Mutations at the interface of a minibinder for a bacterial lipocalin-like protein

The target is a lipocalin-like domain-containing protein from Bacteria.

Target sequence: MERNPFLGIWRITEMEQWDPDFINVEEQGYFKFGKGDQGIFQFGYVHGDMDYEIETVEGKPRLEFSFIGNDETDEINGRGWARIEDDGKMFGKLAFHWGERSWFRAKKKVKRIRRKK

Starting binder, a 93-residue minibinder: MDEEIREDVRRLVREKIREGEPFTMKELEEIARFFREKYGIEDPKELARRINPVVKELSFEELRKKGLSDSEIKGKANKLKRRFRQAIFNVSQ

Computed backbone of the complex, before any changes:
């Protein structure tokens, strides 16, 4: 059984095309990768539903995805990819179909406080 | 007021859409500020709801004449609408 290192929630820390304040205008922007090659992302007013696949590129896992979704009431779609850097942070690129393109950086959300009792 | 907003958006945006020239973010912010001040619309989501449907309408009107497919026009319109959403956010704080 092979581990999926992308599983979980990744807080978007930076994007090429949008400032952090705007990325987080509705809520903290994120990528979430779930089981069954499904995921979601949100930044600004954009909400995307991802179909993804993990490939091996130069010995390292690289996630490839397509998405459909909405930007407010506008239907959108596109594609992108992501990899996990040596420091554990995620880097990738996202592109809207016939639209703009942006790299993004994200950081895995830390686990909750570990309570001893 | 809705028709007046529609006519102002069409006047300010038509030529750039027709020519295919991109707006700068500063230009979009100036347009957003104009509507915010003239019509007293302070809520950024409401301002976008008044401007962006007209942007879509105009994009299809002008770009179909140039032979672009509906898929390409949708993408270009969505891009301009996203930039307007950012500009509106910027001037609304």
């Amino acid at each position: 059984m092979e581990r999926n290192p992308f599983l979980g929630i990744w807080r978007i820390t930076e994007m090429e095309q949008w400032d952090p304040d705007f990325i987080n205008v509705e809520e903290q922007g994120y990528f979430k990768f779930g089981k069954g090659d499904q995921g979601i992302f949100q930044f600004g007013y954009v909400h995307g539903d991802m179909d993804y696949e993990i490939e091996t590129v130069e010995g390292k896992p690289r996630l490839e995805f397509s998405f459909i979704g909405n930007d407010e009431t506008d239907e959108i779609n596109g594609r992108g990819w992501a990899r996990i850097e040596d420091d554990g942070k995620m880097f990738g690129k996202l592109a809207f179909h016939w639209g703009e393109r942006s790299w993004f950086r994200a950081k895995k959300k830390v686990k909750r406080i570990r309570r001893k009792k | 007021m809705d028709e007046e907003i529609r006519e102002d958006v069409r006047r300010l945006v038509r030529e750039k859409i027709r020519e295919g020239e991109p707006f700068t973010m500063k230009e979009l912010e100036e347009i957003a500020r104009f509507f915010r001040e003239k019509y007293g619309i302070e809520d950024p989501k409401e301002l976008a709801r008044r401007i962006n449907p007209v942007v879509k309408e105009l994009s299809f009107e002008e770009l179909r004449k140039k032979g672009l497919s509906d898929s390409e026009i949708k993408g270009k319109a969505n891009k301009l609408k996203r930039r307007f959403r950012q500009a509106i956010f910027n001037v609304s704080q």

Every structure and outcome below is computed by a structure prediction model, and none has been tested in an experiment.

1. What happens when K45 on the binder's third helix becomes leucine and E72 on its fourth helix becomes valine (K45L + E72V)? Prediction: the mutant is computed to be unfavorable, so the starting design remains the working design. Binder K45 forms salt bridges with target E26 and E72 and rests against target Y45, while L45 has no lasting contact. Binder E72 sits against target W98; V72 touches target V25 instead, in a shifted binding pose. A likely factor is that leucine has no charge with which to answer the two target acids, though the mutations were made together and their effects can't be separated.

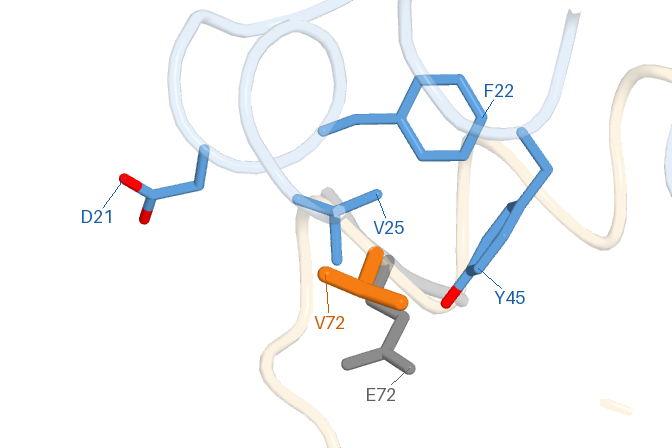
Close-up of E72V near target D21, F22, V25 and Y45, with the old side chain in gray, the new one in orange and the target's residues in blue. Only one of the repeated predictions is pictured each time, with dashes for its possible hydrogen bonds; the text follows the consensus of the predictions, so the two can differ.

2. Can the fourth helix take a larger residue at two positions, with G75I + N78R? Prediction: this mutant is expected to be a much weaker binder, and neither mutation is kept. Binder G75 lies lightly against target H97 and W98, and the N78 side chain hydrogen-bonds to the backbone of target E75. With both replaced, the model no longer settles on a reliable way for the partners to dock, so there are no new contacts to interpret. Added bulk may be part of the problem, since glycine has no side chain and arginine is much larger than asparagine.

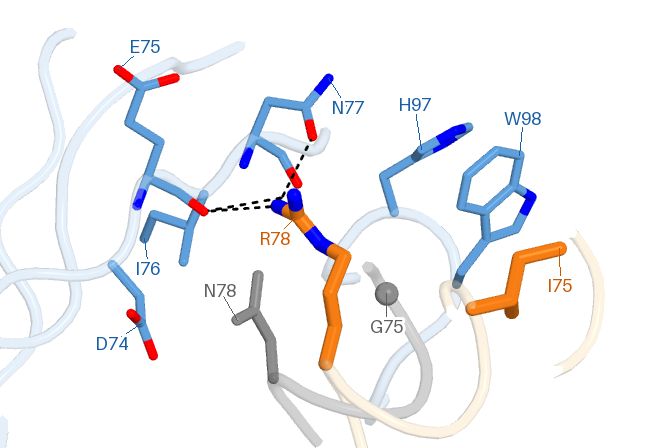
Close-up of G75I and N78R near target D74, E75, I76, N77, H97 and W98.

3. How does the working design respond to K45H on the third helix together with Q86K on the fourth? Prediction: predicted binding is essentially unchanged, and the working design stays as it was. The contacts do change. H45 loses the salt bridges to target E26 and E72 and the contact with Y45. Binder Q86 lies against target F22, whereas K86 only grazes target E75 and W98. The binder also docks differently, which may let other contacts compensate, but the listed contacts don't explain the even result.

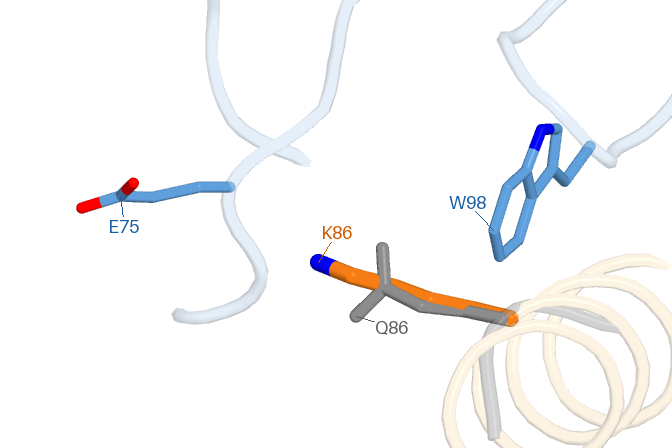
Close-up of Q86K near target E75 and W98, with the previous binder overlaid.

4. What if two charged residues of the fourth helix are swapped, with E72L + K79H? Prediction: the pair is predicted to weaken binding strongly, and it is dropped. In the working design, binder E72 sits against target W98, and K79 lies along target G99 and E100. The mutant gives no dependable docked structure, so the fate of those contacts is unknown. Leucine removes a negative charge and histidine replaces a long, flexible chain with a ring, but nothing here shows which change matters more.

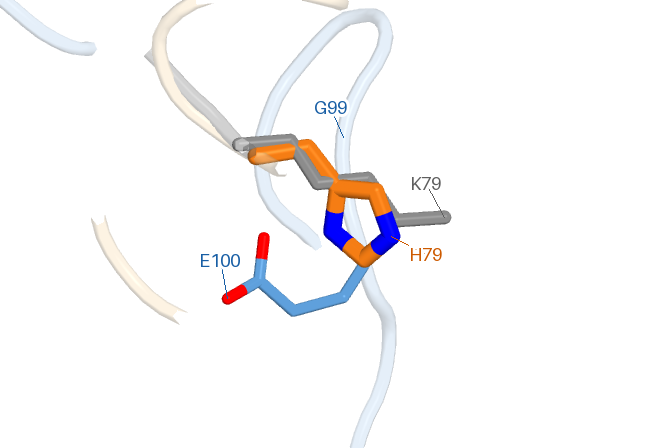
Close-up of K79H near target G99 and E100.

5. Would larger nonpolar surface help on the fourth helix, using K79L + Q86W? Prediction: the mutant is computed to be highly unfavorable, and the working design is still the starting one. Binder K79 runs along target G99 and E100, and Q86 rests on target F22. After the change, the model can't place the binder with any certainty. Tryptophan is far bulkier than glutamine and may not fit the space Q86 occupies, though K79L could be contributing as well.

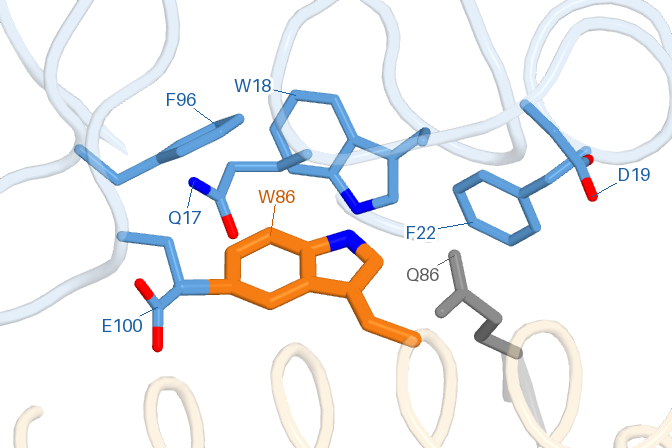
Close-up of Q86W near target Q17, W18, D19, F22, F96 and E100.

6. What do K74M and F89A, both on the fourth helix, do together? Prediction: the double mutant is predicted to destabilize the complex, and it isn't carried forward. Binder K74 has a salt bridge with target E75, which uncharged M74 can only brush. F89 covers target D21, F22 and V25, while A89 reaches none of them steadily. Binder K56 gains a salt bridge with target D74 and R85 gains contact with F22, but K45 loses its contacts with target E26, Y45 and E72. Alanine is probably too small to replace the phenylalanine ring, although K74M may share the blame.

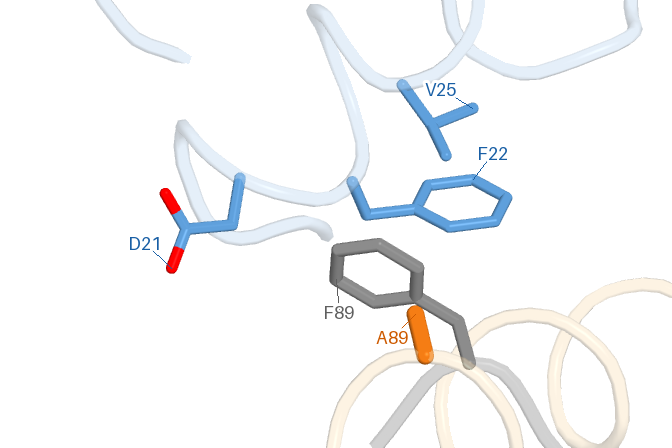
Close-up of F89A near target D21, F22 and V25.

7. What if the same phenylalanine becomes histidine, alongside a change in the loop after the helix, F89H + S92T? Prediction: the mutant is expected to be a stronger binder, and both mutations enter the working design. H89 still covers target D21, F22 and V25, and it adds a hydrogen bond to D21. Position 92 has no steady target contact before or after. Elsewhere, K56 gains a salt bridge with target D74 and K81 gains contacts with D71, while K45 loses its contacts. Histidine plausibly suits this spot because it is both aromatic and polar, but S92T hasn't been tested separately.

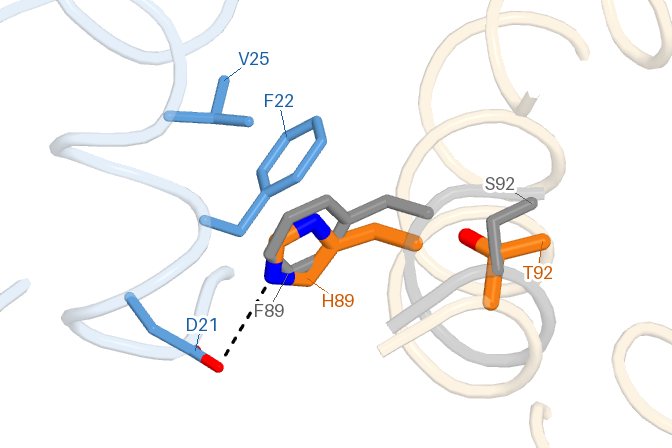
Close-up of F89H and S92T near target D21, F22 and V25.

8. Can the fourth helix accept a tyrosine and an arginine, as N78Y + Q86R? Prediction: predicted binding is greatly reduced, so the working design keeps N78 and Q86. Y78 rests on target D74 but loses the side-chain hydrogen bond that N78 makes to the backbone of target E75. Q86 lies against target W18 and F22, and R86 keeps only a slight touch on F22. Binder K74 and K81 also lose contact with target E75 and D71. Tyrosine's size may be disruptive beside these residues, but R86 is an equally open suspect.

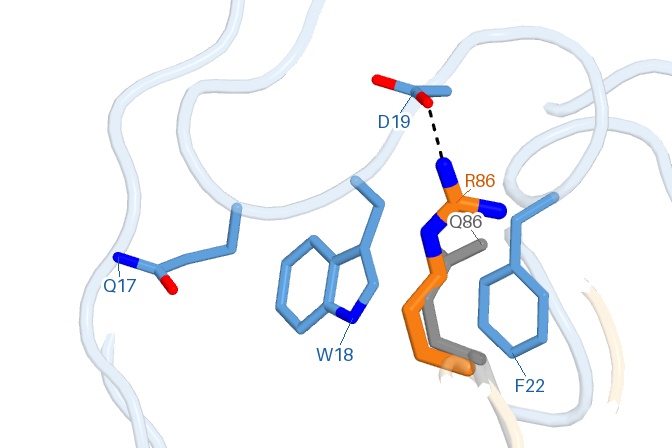
Close-up of Q86R near target Q17, W18, D19 and F22.

9. Is a like-for-like charge swap on the third helix tolerated when paired with a smaller residue on the fourth, K56R + Q86S? Prediction: the mutant is expected to be a much weaker binder, and it is set aside. R56 keeps the positive charge but only skims target D74, where K56 has a salt bridge. S86 just reaches target W18 and F22, which Q86 covers more fully. Binder K74 loses its contact with target E75, and K81 loses its contact and salt bridge with D71. Serine's short side chain probably leaves the two aromatics less covered.

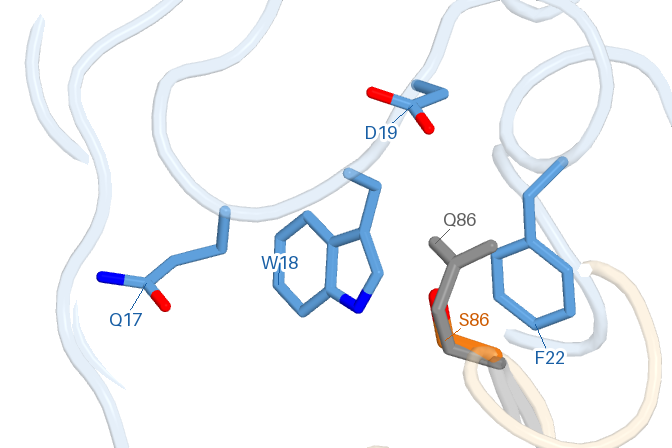
Close-up of Q86S near target Q17, W18, D19 and F22.

10. What do E72Y + K74R do near the start of the fourth helix's contact surface? Prediction: the pair is computed to be unfavorable, and E72 and K74 stay. Y72 still sits against target W98, as E72 does. R74 only grazes target E75, where K74 has a firmer contact. Binder K76 even gains a side-chain hydrogen bond to the backbone of W98. Lysine and arginine are both positive, so charge at position 74 doesn't account for the result, and the contacts leave it largely unexplained.

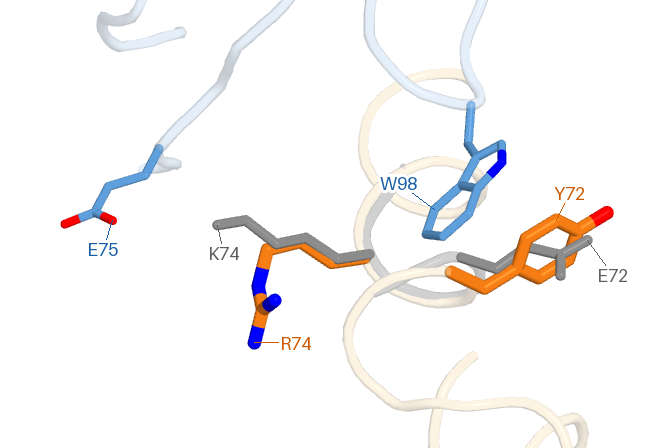
Close-up of E72Y and K74R near target E75 and W98.

11. How does the fourth helix handle two modest substitutions, G75S + R85K? Prediction: this mutant is predicted to weaken binding, and the working design doesn't change. S75 makes fuller contact with target W98 than G75 does. K85 keeps contact with target F22 and the salt bridge with E72, and adds one with D71, but it loses R85's contact and hydrogen bond with Y45. Binder K56 also loses its salt bridge with target D74, and E72 its contact with W98. Arginine has more hydrogen-bonding groups than lysine, which may be why Y45 is lost, though G75S could matter too.

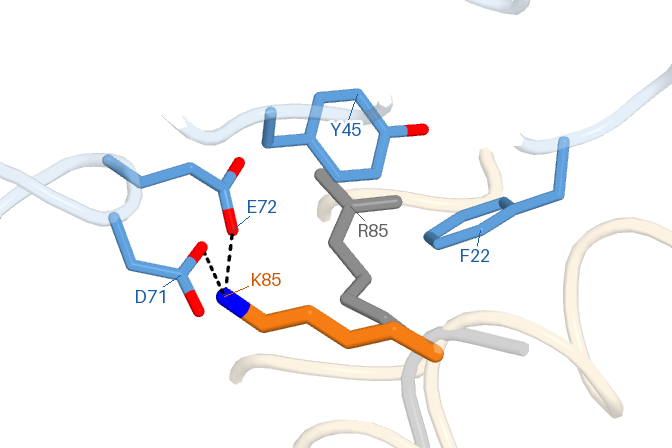
Close-up of R85K near target F22, Y45, D71 and E72.

12. What follows from exchanging a charge for a ring at one position and a ring for a charge at another, R82F + H89R? Prediction: the mutant is computed to be strongly unfavorable, and neither mutation is adopted. On the fourth helix, R82 has salt bridges with target D71 and E100 and rests on F96, while H89 covers D21, F22 and V25 and hydrogen-bonds to D21. The mutant's docking can't be predicted reliably. One probable cause is that phenylalanine can't form salt bridges with the two acids, but H89R may be just as costly.

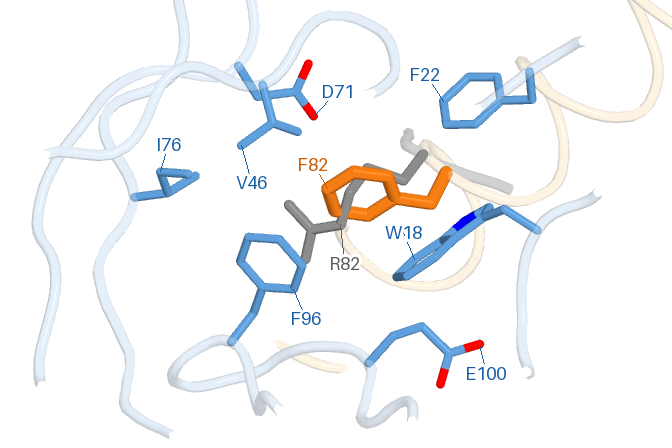
Close-up of R82F near target W18, F22, V46, D71, I76, F96 and E100.

13. Is there room on the fourth helix for G75Y + Q86L? Prediction: the pair is predicted to destabilize the complex severely, and G75 and Q86 are retained. G75 lies close to target H97, W98 and G99 with only light contact, and Q86 rests on target W18 and F22. No trustworthy arrangement of the two proteins emerges for the mutant. A tyrosine ring is a great deal to add where glycine has no side chain, so crowding is a reasonable suspicion, with Q86L a possible second cause.

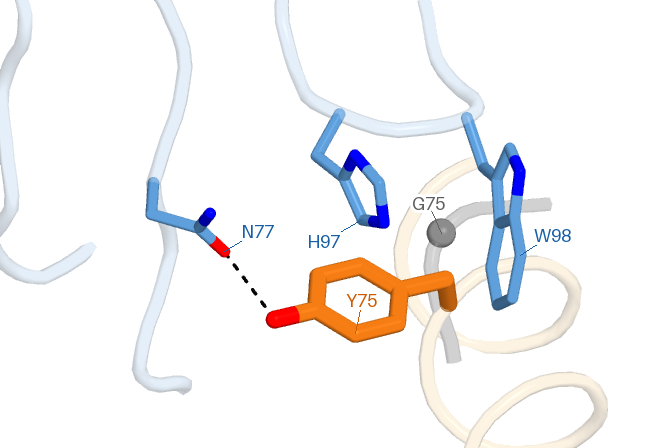
Close-up of G75Y near target N77, H97 and W98.

14. Can the two arginines of the fourth helix be replaced by other basic residues, R82H + R85K? Prediction: predicted binding is sharply reduced, and both arginines stay. R82 pairs with target D71 and E100 and touches F96. R85 pairs with target E72, hydrogen-bonds to Y45 and lies against F22. The model finds no convincing docked state once both are changed. Histidine is shorter than arginine and often uncharged, so it is likely a poor partner for two acids, though R85K changes at the same time.

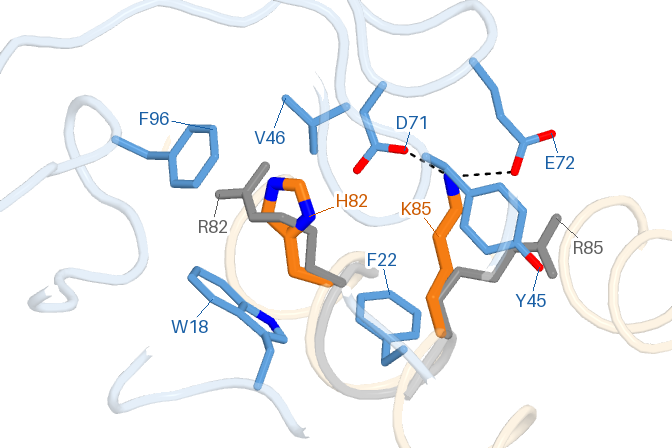
Close-up of R82H and R85K near target W18, F22, Y45, V46, D71, E72 and F96.

15. What if the fourth helix takes S71I + K79A? Prediction: the double mutant is predicted to strengthen binding, and both mutations join F89H and S92T in the working design. I71 touches target H97 and W98 as lightly as S71 does, and A79 has less contact with G99 and E100 than K79. Binder K76 gains a backbone-to-backbone hydrogen bond with target W98, and N78 gains contact with D74. In exchange, K56 loses its salt bridge with D74 and K81 its contacts with D71. These mixed changes don't clearly explain the gain, but they suggest that K79's long side chain isn't essential.

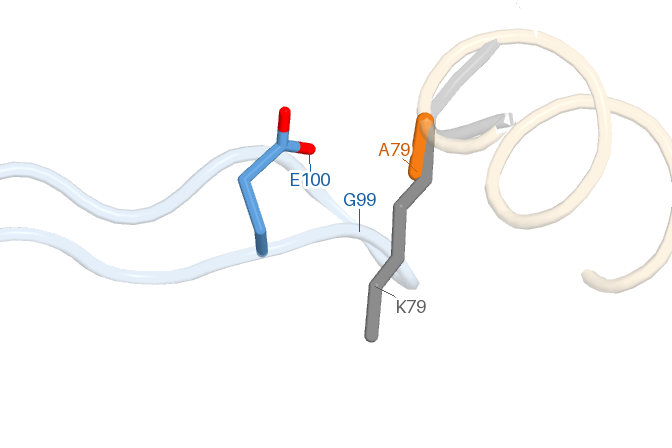
Close-up of K79A near target G99 and E100.

16. Does the fourth helix accept R82K + Q86V? Prediction: the mutant is expected to be a weaker binder, and the working design is left alone. K82 keeps both salt bridges, to target D71 and E100, and still touches F96. V86 keeps contact with target F22 but loses W18, along with Q86's side-chain hydrogen bond to the backbone of D19. The backbone bond between binder K76 and target W98 also disappears. Valine's side chain can't hydrogen-bond, which probably counts against it here, while any cost of R82K stays hidden.

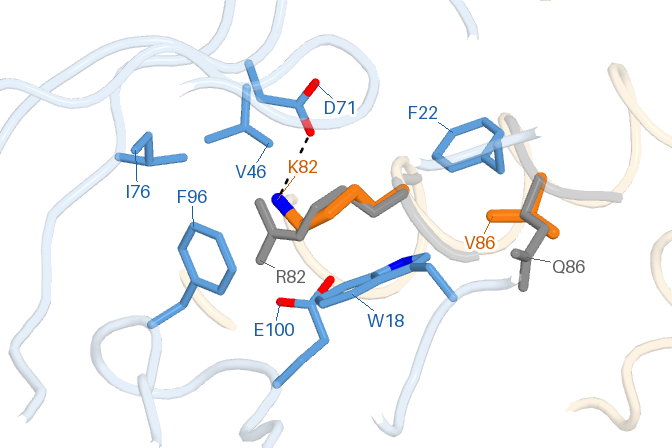
Close-up of R82K and Q86V near target W18, F22, V46, D71, I76, F96 and E100.

17. What do F35L on the second helix and N78Q on the fourth do? Prediction: predicted binding is about the same, so the mutations aren't carried forward. Position 35 has no steady target contact with either residue. Q78 keeps both of N78's interactions, the contact with target D74 and the side-chain hydrogen bond to the backbone of E75. Binder I71 gains contact with W98, while K74 loses its contact with E75. Asparagine and glutamine carry the same amide group, which probably explains why the exchange is tolerated.

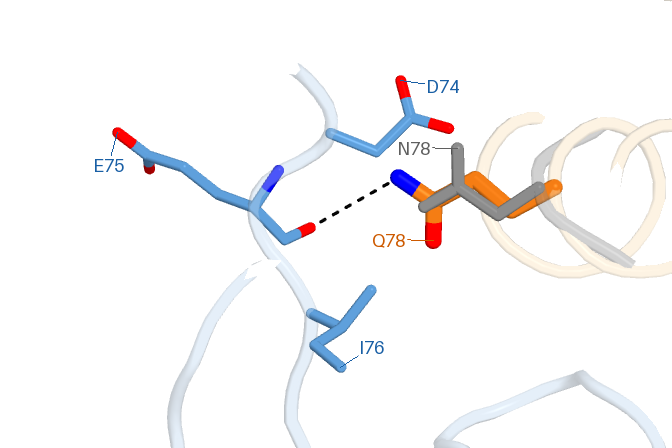
Close-up of N78Q near target D74, E75 and I76.

18. What happens if positions 82 and 89 of the fourth helix both become lysine, R82K + H89K? Prediction: the mutant is computed to be highly unfavorable, and R82 and H89 remain. K82 keeps its salt bridges with target D71 and E100 and touches more of the target, including W18 and V46, so its contacts don't explain the drop. K89 still reaches target V25 and touches D21, but it loses F22, which H89 covers. Giving up an aromatic ring beside F22 is a plausible reason, though R82K can't be cleared.

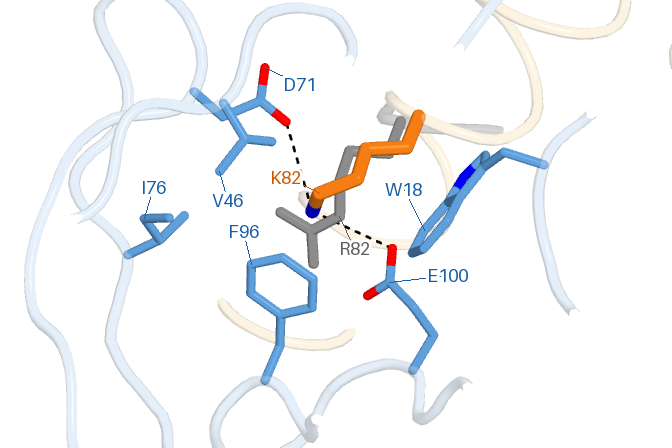
Close-up of R82K near target W18, V46, D71, I76, F96 and E100.

The best design overall is therefore the working design from mutant 15, which carries S71I, K79A, F89H and S92T. It is predicted to be a far stronger binder than the starting design.

Final binder: MDEEIREDVRRLVREKIREGEPFTMKELEEIARFFREKYGIEDPKELARRINPVVKELSFEELRKKGLSDIEIKGKANALKRRFRQAIHNVTQ

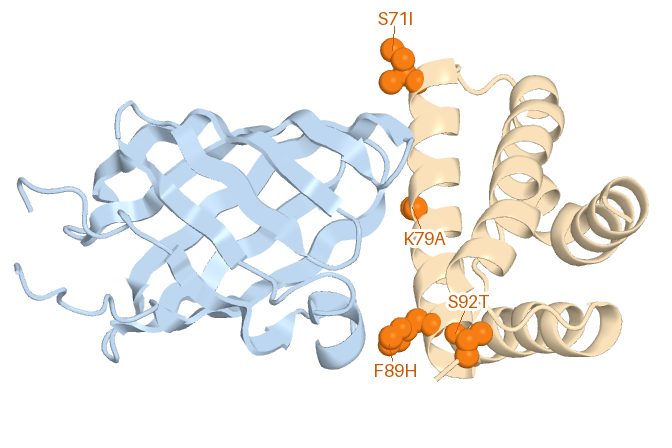
The whole final complex, with the target in pale blue, the binder in pale orange and the side chains that differ from the start as orange spheres.

What this target wants from a binder

The predictions favor a fourth helix that sets positive charge against the target's acids and keeps polar or aromatic groups near its exposed rings. Because every mutant changed two residues, these lessons are tendencies rather than proofs.

Position 82 carries much of the interface. Arginine there pairs with target D71 and E100, and every mutant that replaced it fared worse, even when lysine kept both salt bridges. Arginine is also favored at 85, where it meets target F22, Y45 and E72. K81 adds a salt bridge with target D74.

Position 89 favors an aromatic side chain beside target F22. Histidine came with an improvement over phenylalanine, while mutants with alanine, arginine or lysine lost ground. At 86, glutamine is the safest choice, reaching target W18, F22 and the backbone of D19. Lysine there was neutral in one mutant with a shifted pose, and every other replacement came with a loss.

Position 78 favors a side-chain amide that can hydrogen-bond to the backbone of target E75: glutamine did about as well as asparagine, while mutants with arginine or tyrosine did much worse. The predictions also favor keeping glycine at 75, glutamate at 72 near target W98, and lysine at 74 near E75, though the reasons for the last two are less clear.

Position 79 depends on what goes there. Alanine was part of an improvement, while histidine and leucine appeared in mutants that fell far behind. The contacts of K45 seem dispensable, since they are absent from the final interface. What the predictions advise against most is adding bulk at 75, removing the positive charge at 82, and losing the ring at 89.